Researcher: Here are the two sequences we start from.

Target, a YqgF/RNase H-like domain-containing protein from the Terrabacteria group: MNSTCIVAVDPGRAKCGVAVLSATGQVLHQDIIPTEMVGETVDMLMRQHGARSIVIGRGTAADAVMDRLIEFRERSQIITVTERNTTLLARRRYWQDHAPGCLTLLLPAGMRIPPRAVDDYAAIIIGERYLHSNGEQ

Starting binder, an 89-residue minibinder: NIAKRIIRIARKIVKKAAKILRAIYKKFKKILKKLEKEAKEDGDDDGDEKKERIEKIRQAFLRIMRVFFRILFYLEDILDELEEILEAQ

Predicted structure:
């Protein structure tokens, strides 16, 4: 089979979101990690899941994350995608996986802020954009 | 006020803990790199056994570091939420 997993990264100065997606878009792993550990973590996840590609969001911290990734993987394995509206979509995705409390339901969806960082969900959104773009071709 | 000062102190503690964990990670990477170099110089069955042991240690250490950082990130989120509540009053 030629279907392989991808590892998606939401880059940040202090912390990164990471996610492993199957070729069909199933989320196999998600985590939030310190940026210093991104290279070793992504390399380990790629070996564990047989992934051959890394998908990284375009942002101010992307260069620092790229520098760490190329210590372990070739640049040709790393694909950059747009991060437009990733934070908003990550928050919405969090609430799809987690039921909001009674009082939180009284707020419009755009005002519902999750009780934790959602960098892991941002990484999922980044990976899904890549798969959707490639799946439509 | 006093509640905001307590939150600020808690943030400093979390920040210091994160800095210490980052320093530990950096030092551990150096030690592992040195051990991997020594195992490669042996270049025999003993070297292969050392490499496998080093990899198991790396994986365990990375797991421990992820747990500690996850706790610190969660504490930062709680402090952010508390500060927002106080500012709403």
């Amino acid at each position: 089979m030629n279907s392989t997993c991808i590892v998606a990264v939401d880059p940040g100065r202090a912390k990164c979101g990471v996610a492993v997606l199957s070729a069909t878009g199933q989320v196999l792993h998600q985590d939030i990690i310190p940026t210093e550990m991104v290279g070793e973590t992504v390399d380990m996840l790629m070996r564990q899941h047989g992934a051959r590609s890394i998908v990284i969001g375009r942002g101010t911290a992307a260069d620092a994350v790229m520098d760490r990734l190329i210590e372990f993987r070739e640049r040709s394995q790393i694909i950059t995608v747009t991060e437009r509206n990733t934070t908003l979509l990550a928050r919405r995705r969090y609430w799809q996986d987690h039921a909001p409390g009674c009082l939180t339901l009284l707020l419009p969806a755009g005002m519902r802020i999750p009780p934790r960082a959602v960098d892991d969900y941002a990484a999922i959104i980044i990976g899904e954009r890549y798969l959707h773009s490639n799946g439509e071709q | 006020n006093i509640a905001k000062r307590i939150i600020r102190i808690a943030r400093k503690i979390v920040k210091k803990a994160a800095k210490i964990l980052r320093a530990i990670y950096k030092k551990f990477k150096k030690i592992l790199k040195k051990l991997e170099k020594e195992a490669k110089e042996d270049g025999d069955d003993d070297g292969d056994e050392k490499k496998e042991r080093i990899e198991k240690i790396r994986q365990a250490f990375l797991r421990i570091m992820r747990v500690f950082f996850r706790i610190l990130f969660y504490l930062e989120d709680i402090l952010d939420e508390l500060e927002e509540i106080l500012e709403a009053q």

Researcher: Where does the binder sit, and how firm is the evidence?

Modeller: Two binder helices lie against one face of the target. That face combines a helix running from E36 to Q48, strand residues K15 and H29 to P34, a loop at P115 to A117, and R68 and E71 on another helix. Everything we discuss, structures and outcomes alike, is computed; no assay stands behind it.

In the starting model, binder helix 1 brings R22 and Y25 to target E36, M37 and E40. Binder helix 2 does most of the rest. Its M65, F69 and F73 cover target M37 and the strand residues around P34, R66 and R70 both pair with target D31, and D77 reaches the loop. Target acids therefore cluster at E36, E40 and D31, with a basic spot at R47.

Researcher: Tell me if Q59D compromises predicted binding. Residue 59 is on binder helix 2.

Modeller: It doesn't; predicted binding gets stronger, and this becomes the current lead. Q59 packs on target M44. D59 keeps that contact and adds a salt bridge with target R47, while the binder's E55 lets go of R47. An acid suits a basic neighbour, which probably helps. Binder K29 also pairs with target E40 in this model.

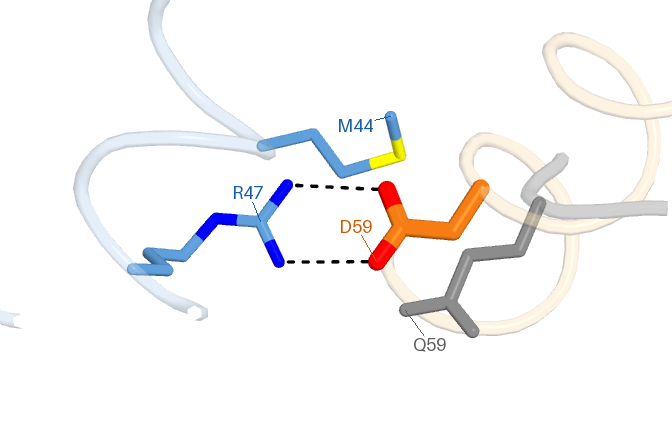
Close-up of Q59D near target M44 and R47, with the old side chain gray, the new one orange and the target's residues blue. In every panel, a dashed line is a polar contact in that particular model; the text follows the consensus of the predictions, so the two can differ.

Researcher: I only have budget for variants that improve predicted binding. Does R66M qualify?

Modeller: It qualifies; predicted binding goes up, and the mutation is carried forward. R66, on helix 2, forms a salt bridge with target D31. M66 gives that up and packs on D31, I33 and T41 instead. A likely reason is that a greasy side chain suits I33 better than a charged one, and binder R70 still pairs with D31.

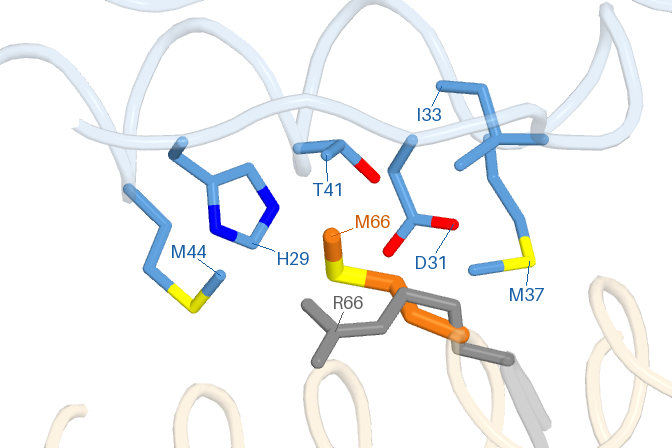
Close-up of R66M with target H29, D31, I33, M37, T41 and M44.

Researcher: Would Y25R/E55Q/F69V be considered an affinity-maturing change?

Modeller: No, it is predicted to erode affinity, so the current lead stays. On helix 1, R25 trades the tyrosine's hydrogen bonds for salt bridges with target E36 and E40, still packing on E36 and M37. On helix 2, Q55 loses its salt bridge with target R47, and the smaller V69 touches P34 but no longer M37. Lost greasy contact at M37 may contribute, since binder M65 leaves it too, but the three mutations can't be separated here.

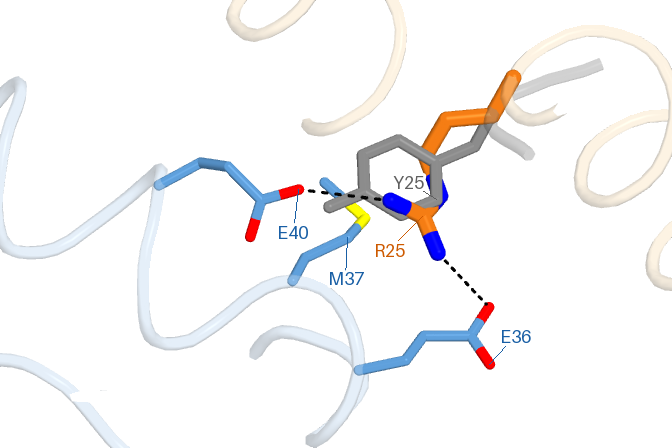
Close-up of Y25R with target E36, M37 and E40.

Researcher: Determine whether predicted binding rises after E81N, further along helix 2.

Modeller: No, it stays flat in the prediction, and the mutation is not kept. E81 has no steady contact with the target. N81 makes a hydrogen bond to the backbone of target P115, yet that shows no gain. One polar contact at the rim may simply be worth little.

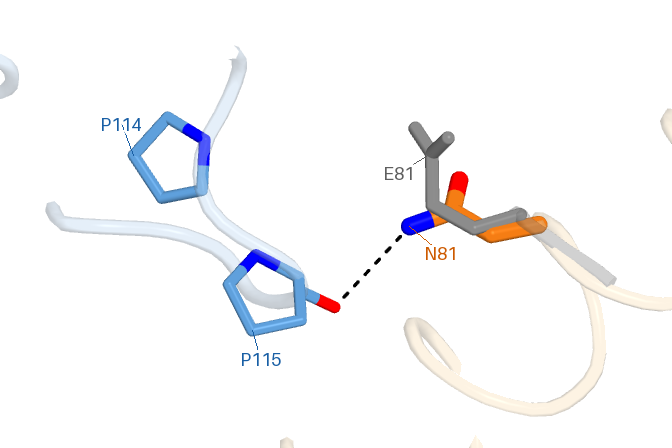
Close-up of E81N with target P114 and P115.

Researcher: Rate R22L/Y25F/K29R as a modification to the binder's predicted binding. All three are on helix 1.

Modeller: Beneficial, most likely; the prediction improves and the trio joins the current lead. R22 has a salt bridge with target E36; L22 drops it and packs on P34 and E36. F25 loses the tyrosine's hydrogen bonds but packs on E36, M37 and E40. K29 only packs on E40, whereas R29 forms salt bridges with both E36 and E40 and a hydrogen bond to the backbone of E36, despite lying close to target R68. More greasy packing plus a well-paired positive charge is a plausible reason, but the credit belongs to the group.

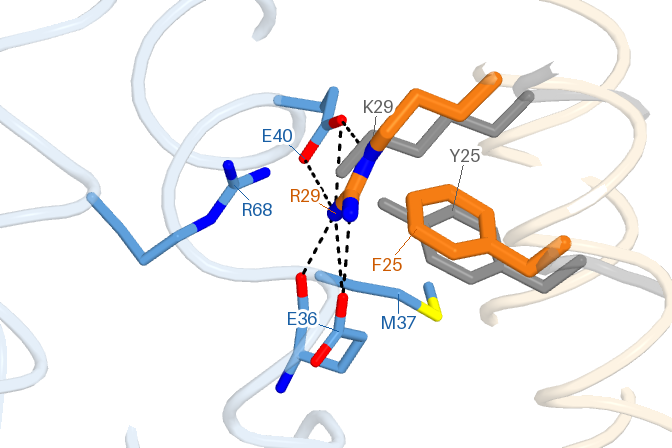
Close-up of Y25F and K29R with target E36, M37, E40 and R68.

Researcher: Tell me if F25M compromises predicted binding.

Modeller: Yes, binding is compromised in the prediction, and F25 stays. F25 packs on target E36, M37 and E40; M25 keeps M37 and E40 but loses E36. This mutation stands alone, so the drop belongs to position 25. The flat aromatic ring probably covers this patch better than a flexible methionine.

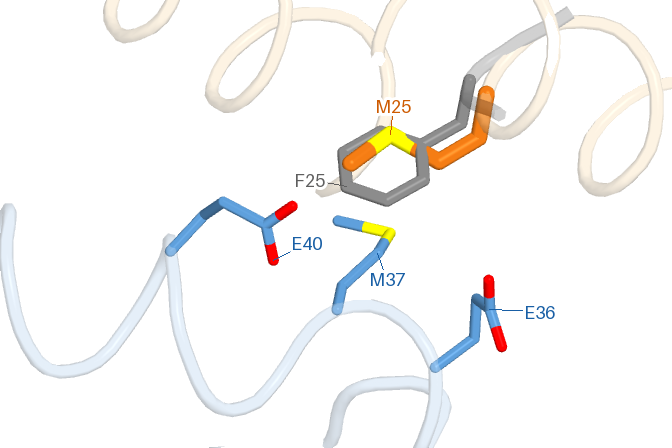
Close-up of F25M with target E36, M37 and E40.

Researcher: My budget still covers only predicted improvements. Does R11Q/Y74H/D77A qualify?

Modeller: It doesn't; predicted binding is flat, and the current lead is unchanged. Residue 11 on helix 1 has no steady target contact before or after. On helix 2, Y74 just grazes target R116, while H74 packs on it. D77 packs on R116 and hydrogen-bonds to the backbone of A117; A77 loses that bond but packs on both residues. Contacts gained and lost at the loop may offset each other.

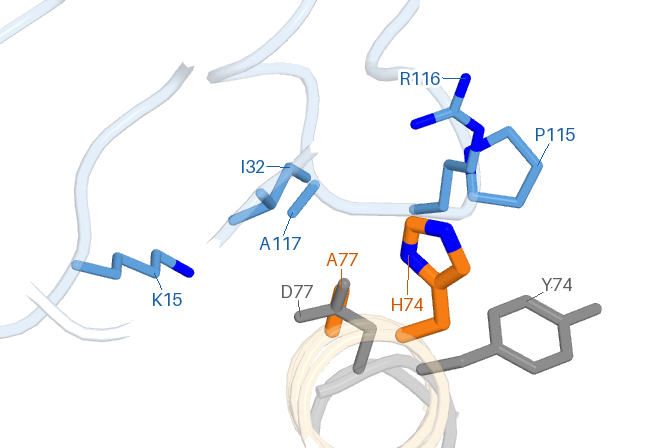
Close-up of D77A and Y74H with target K15, I32, P115, R116 and A117.

Researcher: Would F25N/K33Y/D59W count as affinity-maturing?

Modeller: No, the prediction is that it erodes affinity, and it is set aside. N25 packs only on target M37, with a hydrogen bond to E40. Y33, on helix 1, loses a faint touch on E71. W59 packs on M44, L45 and Q48 but gives up the salt bridge with R47. Binder R29 also loses its salt bridge and backbone hydrogen bond at E36. Replacing a greasy ring with a small polar group at 25 is a likely cost, though the trio doesn't isolate it.

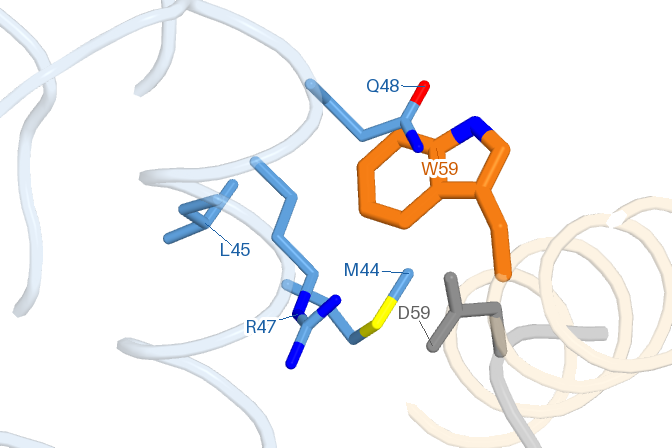
Close-up of D59W with target M44, L45, R47 and Q48.

Researcher: Determine whether predicted binding rises after E55D, which keeps the charge but shortens the side chain.

Modeller: No, it is predicted to stay flat, so E55 remains. E55 packs on target R47 and forms a salt bridge with it; D55 has no steady contact. The shorter acid probably can't reach. D59 still pairs with R47 in the current lead, which may be why the loss doesn't show.

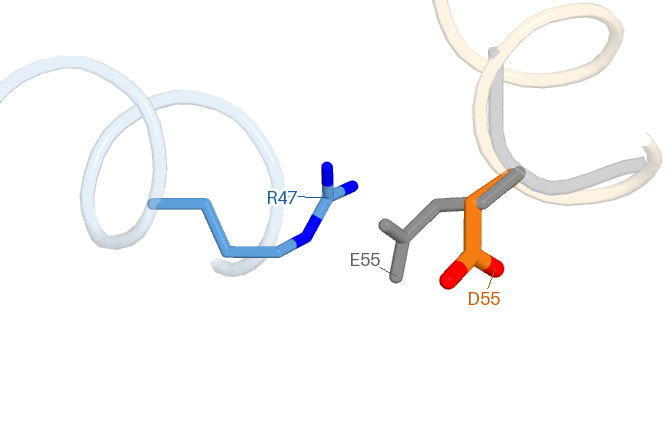
Close-up of E55D with target R47.

Researcher: Rate Y74H by itself as a modification to predicted binding.

Modeller: Neutral, most likely; the prediction barely moves and Y74 is retained. The tyrosine only skims target R116, and H74 has no steady contact at all. With so little contact to begin with, there is probably little to lose.

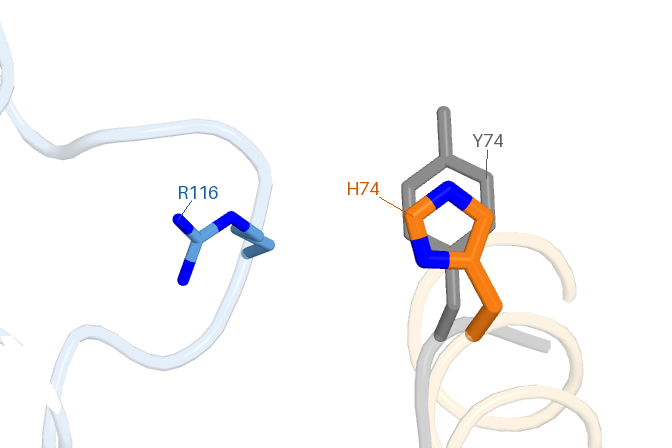
Close-up of Y74H with target R116.

Researcher: Tell me if R63Q compromises predicted binding. That removes a positive charge from helix 2.

Modeller: No, binding is intact in the prediction, though with no gain to carry forward. Both R63 and Q63 pack on target M44. Since M44 is uncharged, the arginine's charge probably does little there.

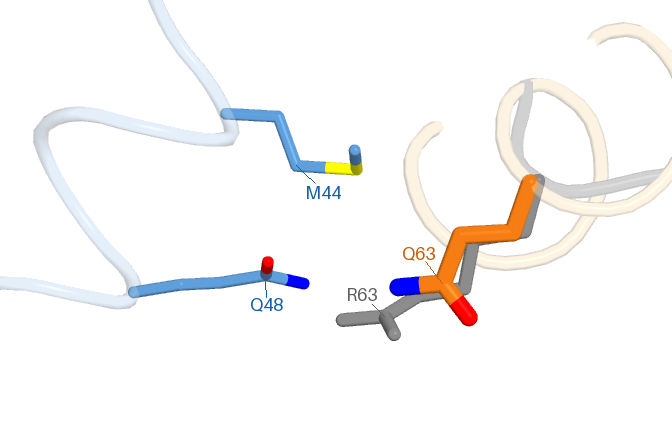
Close-up of R63Q with target M44 and Q48.

Researcher: E81N again, now on the updated lead. Does it qualify as a predicted improvement?

Modeller: It doesn't; predicted binding is flat here too, and E81 stays. E81 now brushes target P115, and N81 again hydrogen-bonds to that residue's backbone. The same bond brings no visible benefit in either background, which fits a contact at the margin of the interface.

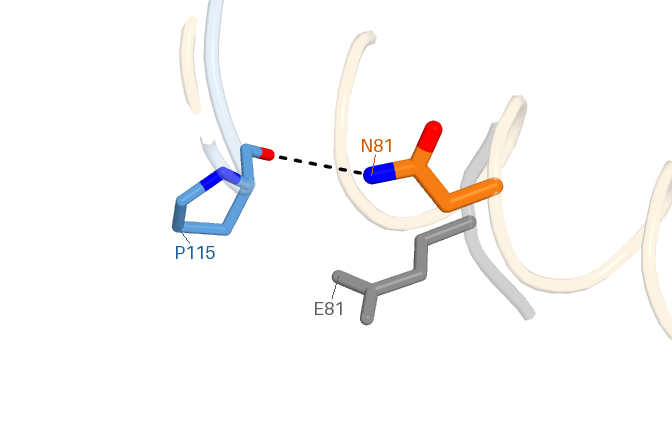
Close-up of E81N, made on the updated lead, with target P115.

Researcher: Would R29K/F69Y/R70E be considered an affinity-maturing change?

Modeller: No, it is predicted to erode affinity, and by a large margin; the current lead stands. K29 keeps a salt bridge with target E40 but loses the one with E36 and the backbone hydrogen bond there. Y69 packs on P34 and M37 just as F69 does. R70 has a salt bridge with target D31, and E70 has no steady contact. Reversing the charge opposite an acid is the likeliest culprit, but the three mutations arrive together.

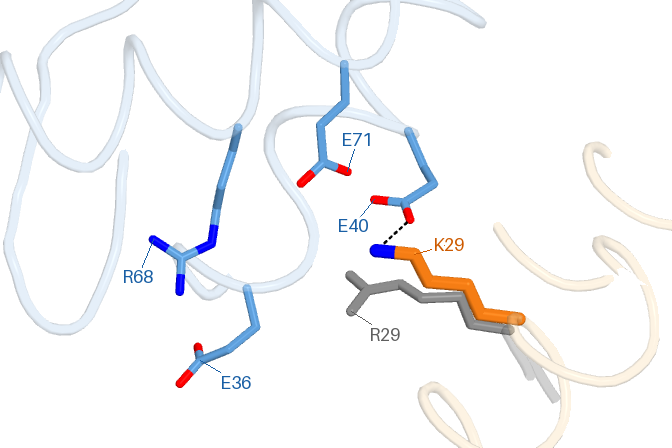
Close-up of R29K with target E36, E40, R68 and E71.

Researcher: Determine whether predicted binding rises after E87R, near the end of helix 2.

Modeller: No, the prediction stays flat, and E87 is kept. Neither side chain has a steady target contact. Even a full charge reversal seems to matter little this far from the target.

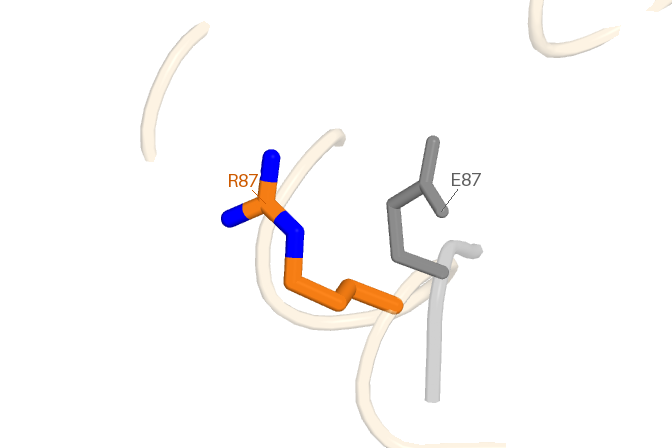
Close-up of E87R, with no target residue close enough to be drawn.

Researcher: Rate A17R/K40R/Y74H for its effect on predicted binding.

Modeller: Neutral, most likely, so nothing changes in the current lead. Residues 17 and 40, both on helix 1, have no steady target contact in either form. H74 loses the tyrosine's light touch on target R116, as it does alone. Binder M66 also stops packing on D31, without a visible penalty.

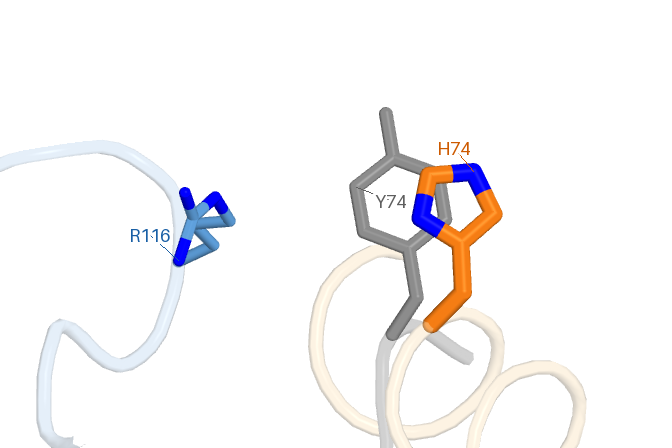
Close-up of Y74H, from the design that also carries A17R and K40R, with target R116.

Researcher: Tell me if L32I compromises predicted binding.

Modeller: No, predicted binding is intact, and L32 stays. This helix 1 residue has no steady contact with the target as leucine or isoleucine, and the two are similar in size and greasiness. Binder Y74 packs on target R116 in this model, but that brings no measurable change in the prediction.

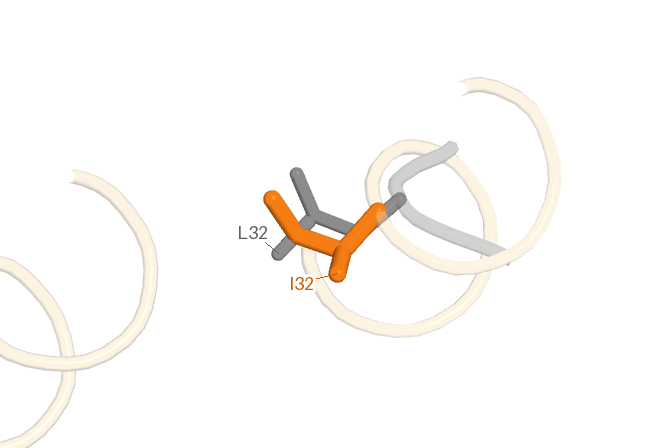
Close-up of L32I, with no target residue close enough to be drawn.

Researcher: And G47Q, early in helix 2: does it earn a place as a predicted improvement?

Modeller: It doesn't; predicted binding is flat, and G47 is retained. Neither residue has a steady target contact, so the added side chain has nothing on the target to work with.

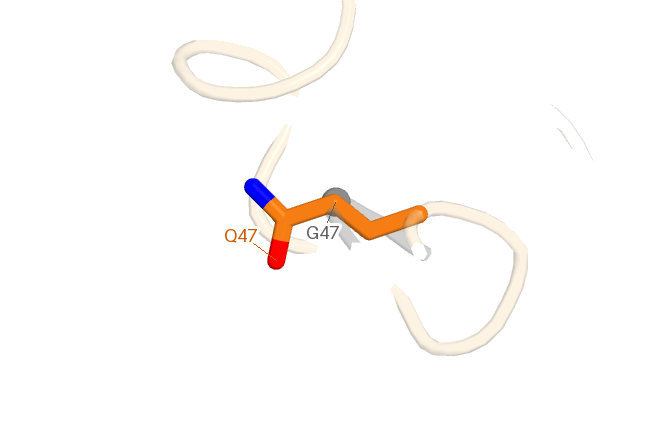
Close-up of G47Q, with no target residue close enough to be drawn.

Researcher: Would I85A be affinity-maturing? It trims a greasy side chain on helix 2.

Modeller: No, predicted affinity stays flat, and I85 remains. Position 85 has no steady target contact either way. Elsewhere, binder R29 packs on target E36 and R63 hydrogen-bonds to Q48, but these small gains don't lift the prediction.

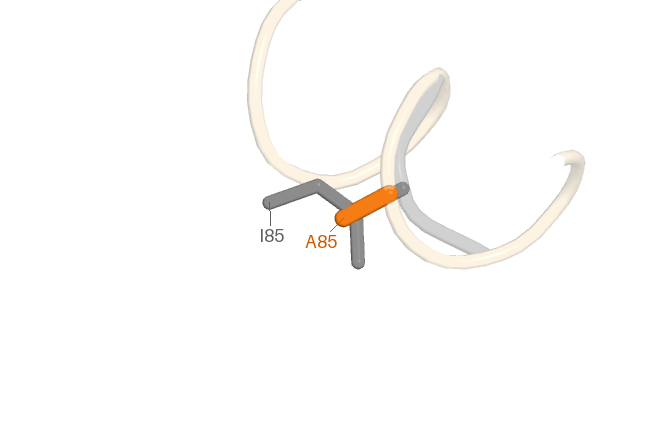
Close-up of I85A, with no target residue close enough to be drawn.

Researcher: Determine whether predicted binding rises after R29E.

Modeller: No, it falls in the prediction, and R29 stays. R29 has salt bridges with target E36 and E40 and a hydrogen bond to the backbone of E36. E29 loses all of these and sits close to E40 with the same charge. Acid facing acid probably repels, and binder F25 also stops packing on E36. As a single mutation, it ties the loss to position 29.

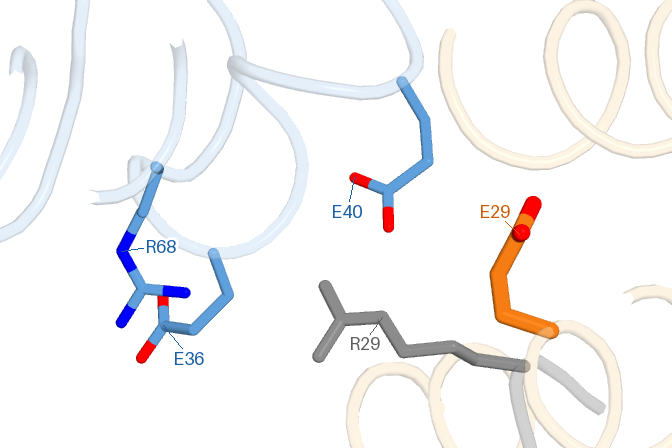
Close-up of R29E with target E36, E40 and R68.

Researcher: Which design is best overall?

Modeller: The one carrying R22L/Y25F/K29R/Q59D/R66M. It is predicted to be far better than the start, with a confidently modelled interface.

Final binder: NIAKRIIRIARKIVKKAAKILLAIFKKFRKILKKLEKEAKEDGDDDGDEKKERIEKIRDAFLRIMMVFFRILFYLEDILDELEEILEAQ

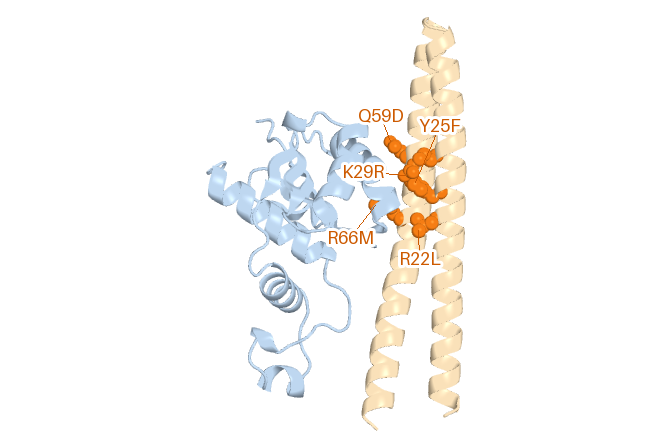
The whole final complex, with the target pale blue, the binder pale orange and the side chains that differ from the start shown as orange spheres.

Researcher: So what does this target want from a binder?

Modeller: The predictions favor a greasy core with charges matched around it. Position 25 wants an aromatic: phenylalanine beats methionine directly, and the designs with arginine or asparagine there also fall, though in company. Position 66 favors methionine over arginine, next to target I33. F69, F73 and M65 cover M37 and the strand residues, so large greasy side chains look sensible there, although none is tested alone. Leucine at 22 fits the same picture, but only as part of a winning trio.

For charge, position 29 should be positive, facing target E36 and E40; glutamate there is clearly unfavorable. Arginine looks preferable to lysine, but that swap is never isolated. Position 59 favors aspartate over glutamine, near target R47. R70 opposite D31 is worth keeping, with the caution that its reversal is seen only alongside other mutations.

Avoid placing acids against E36, E40 or D31, and avoid giving up greasy cover on M37. Don't count on every new polar contact, either: the bond from N81 adds nothing visible, and losing the one from E55 costs nothing visible. Positions 74 and 81, at the rim, and 32, 47, 85 and 87, away from the target, tolerate the changes tried but offer no predicted gain.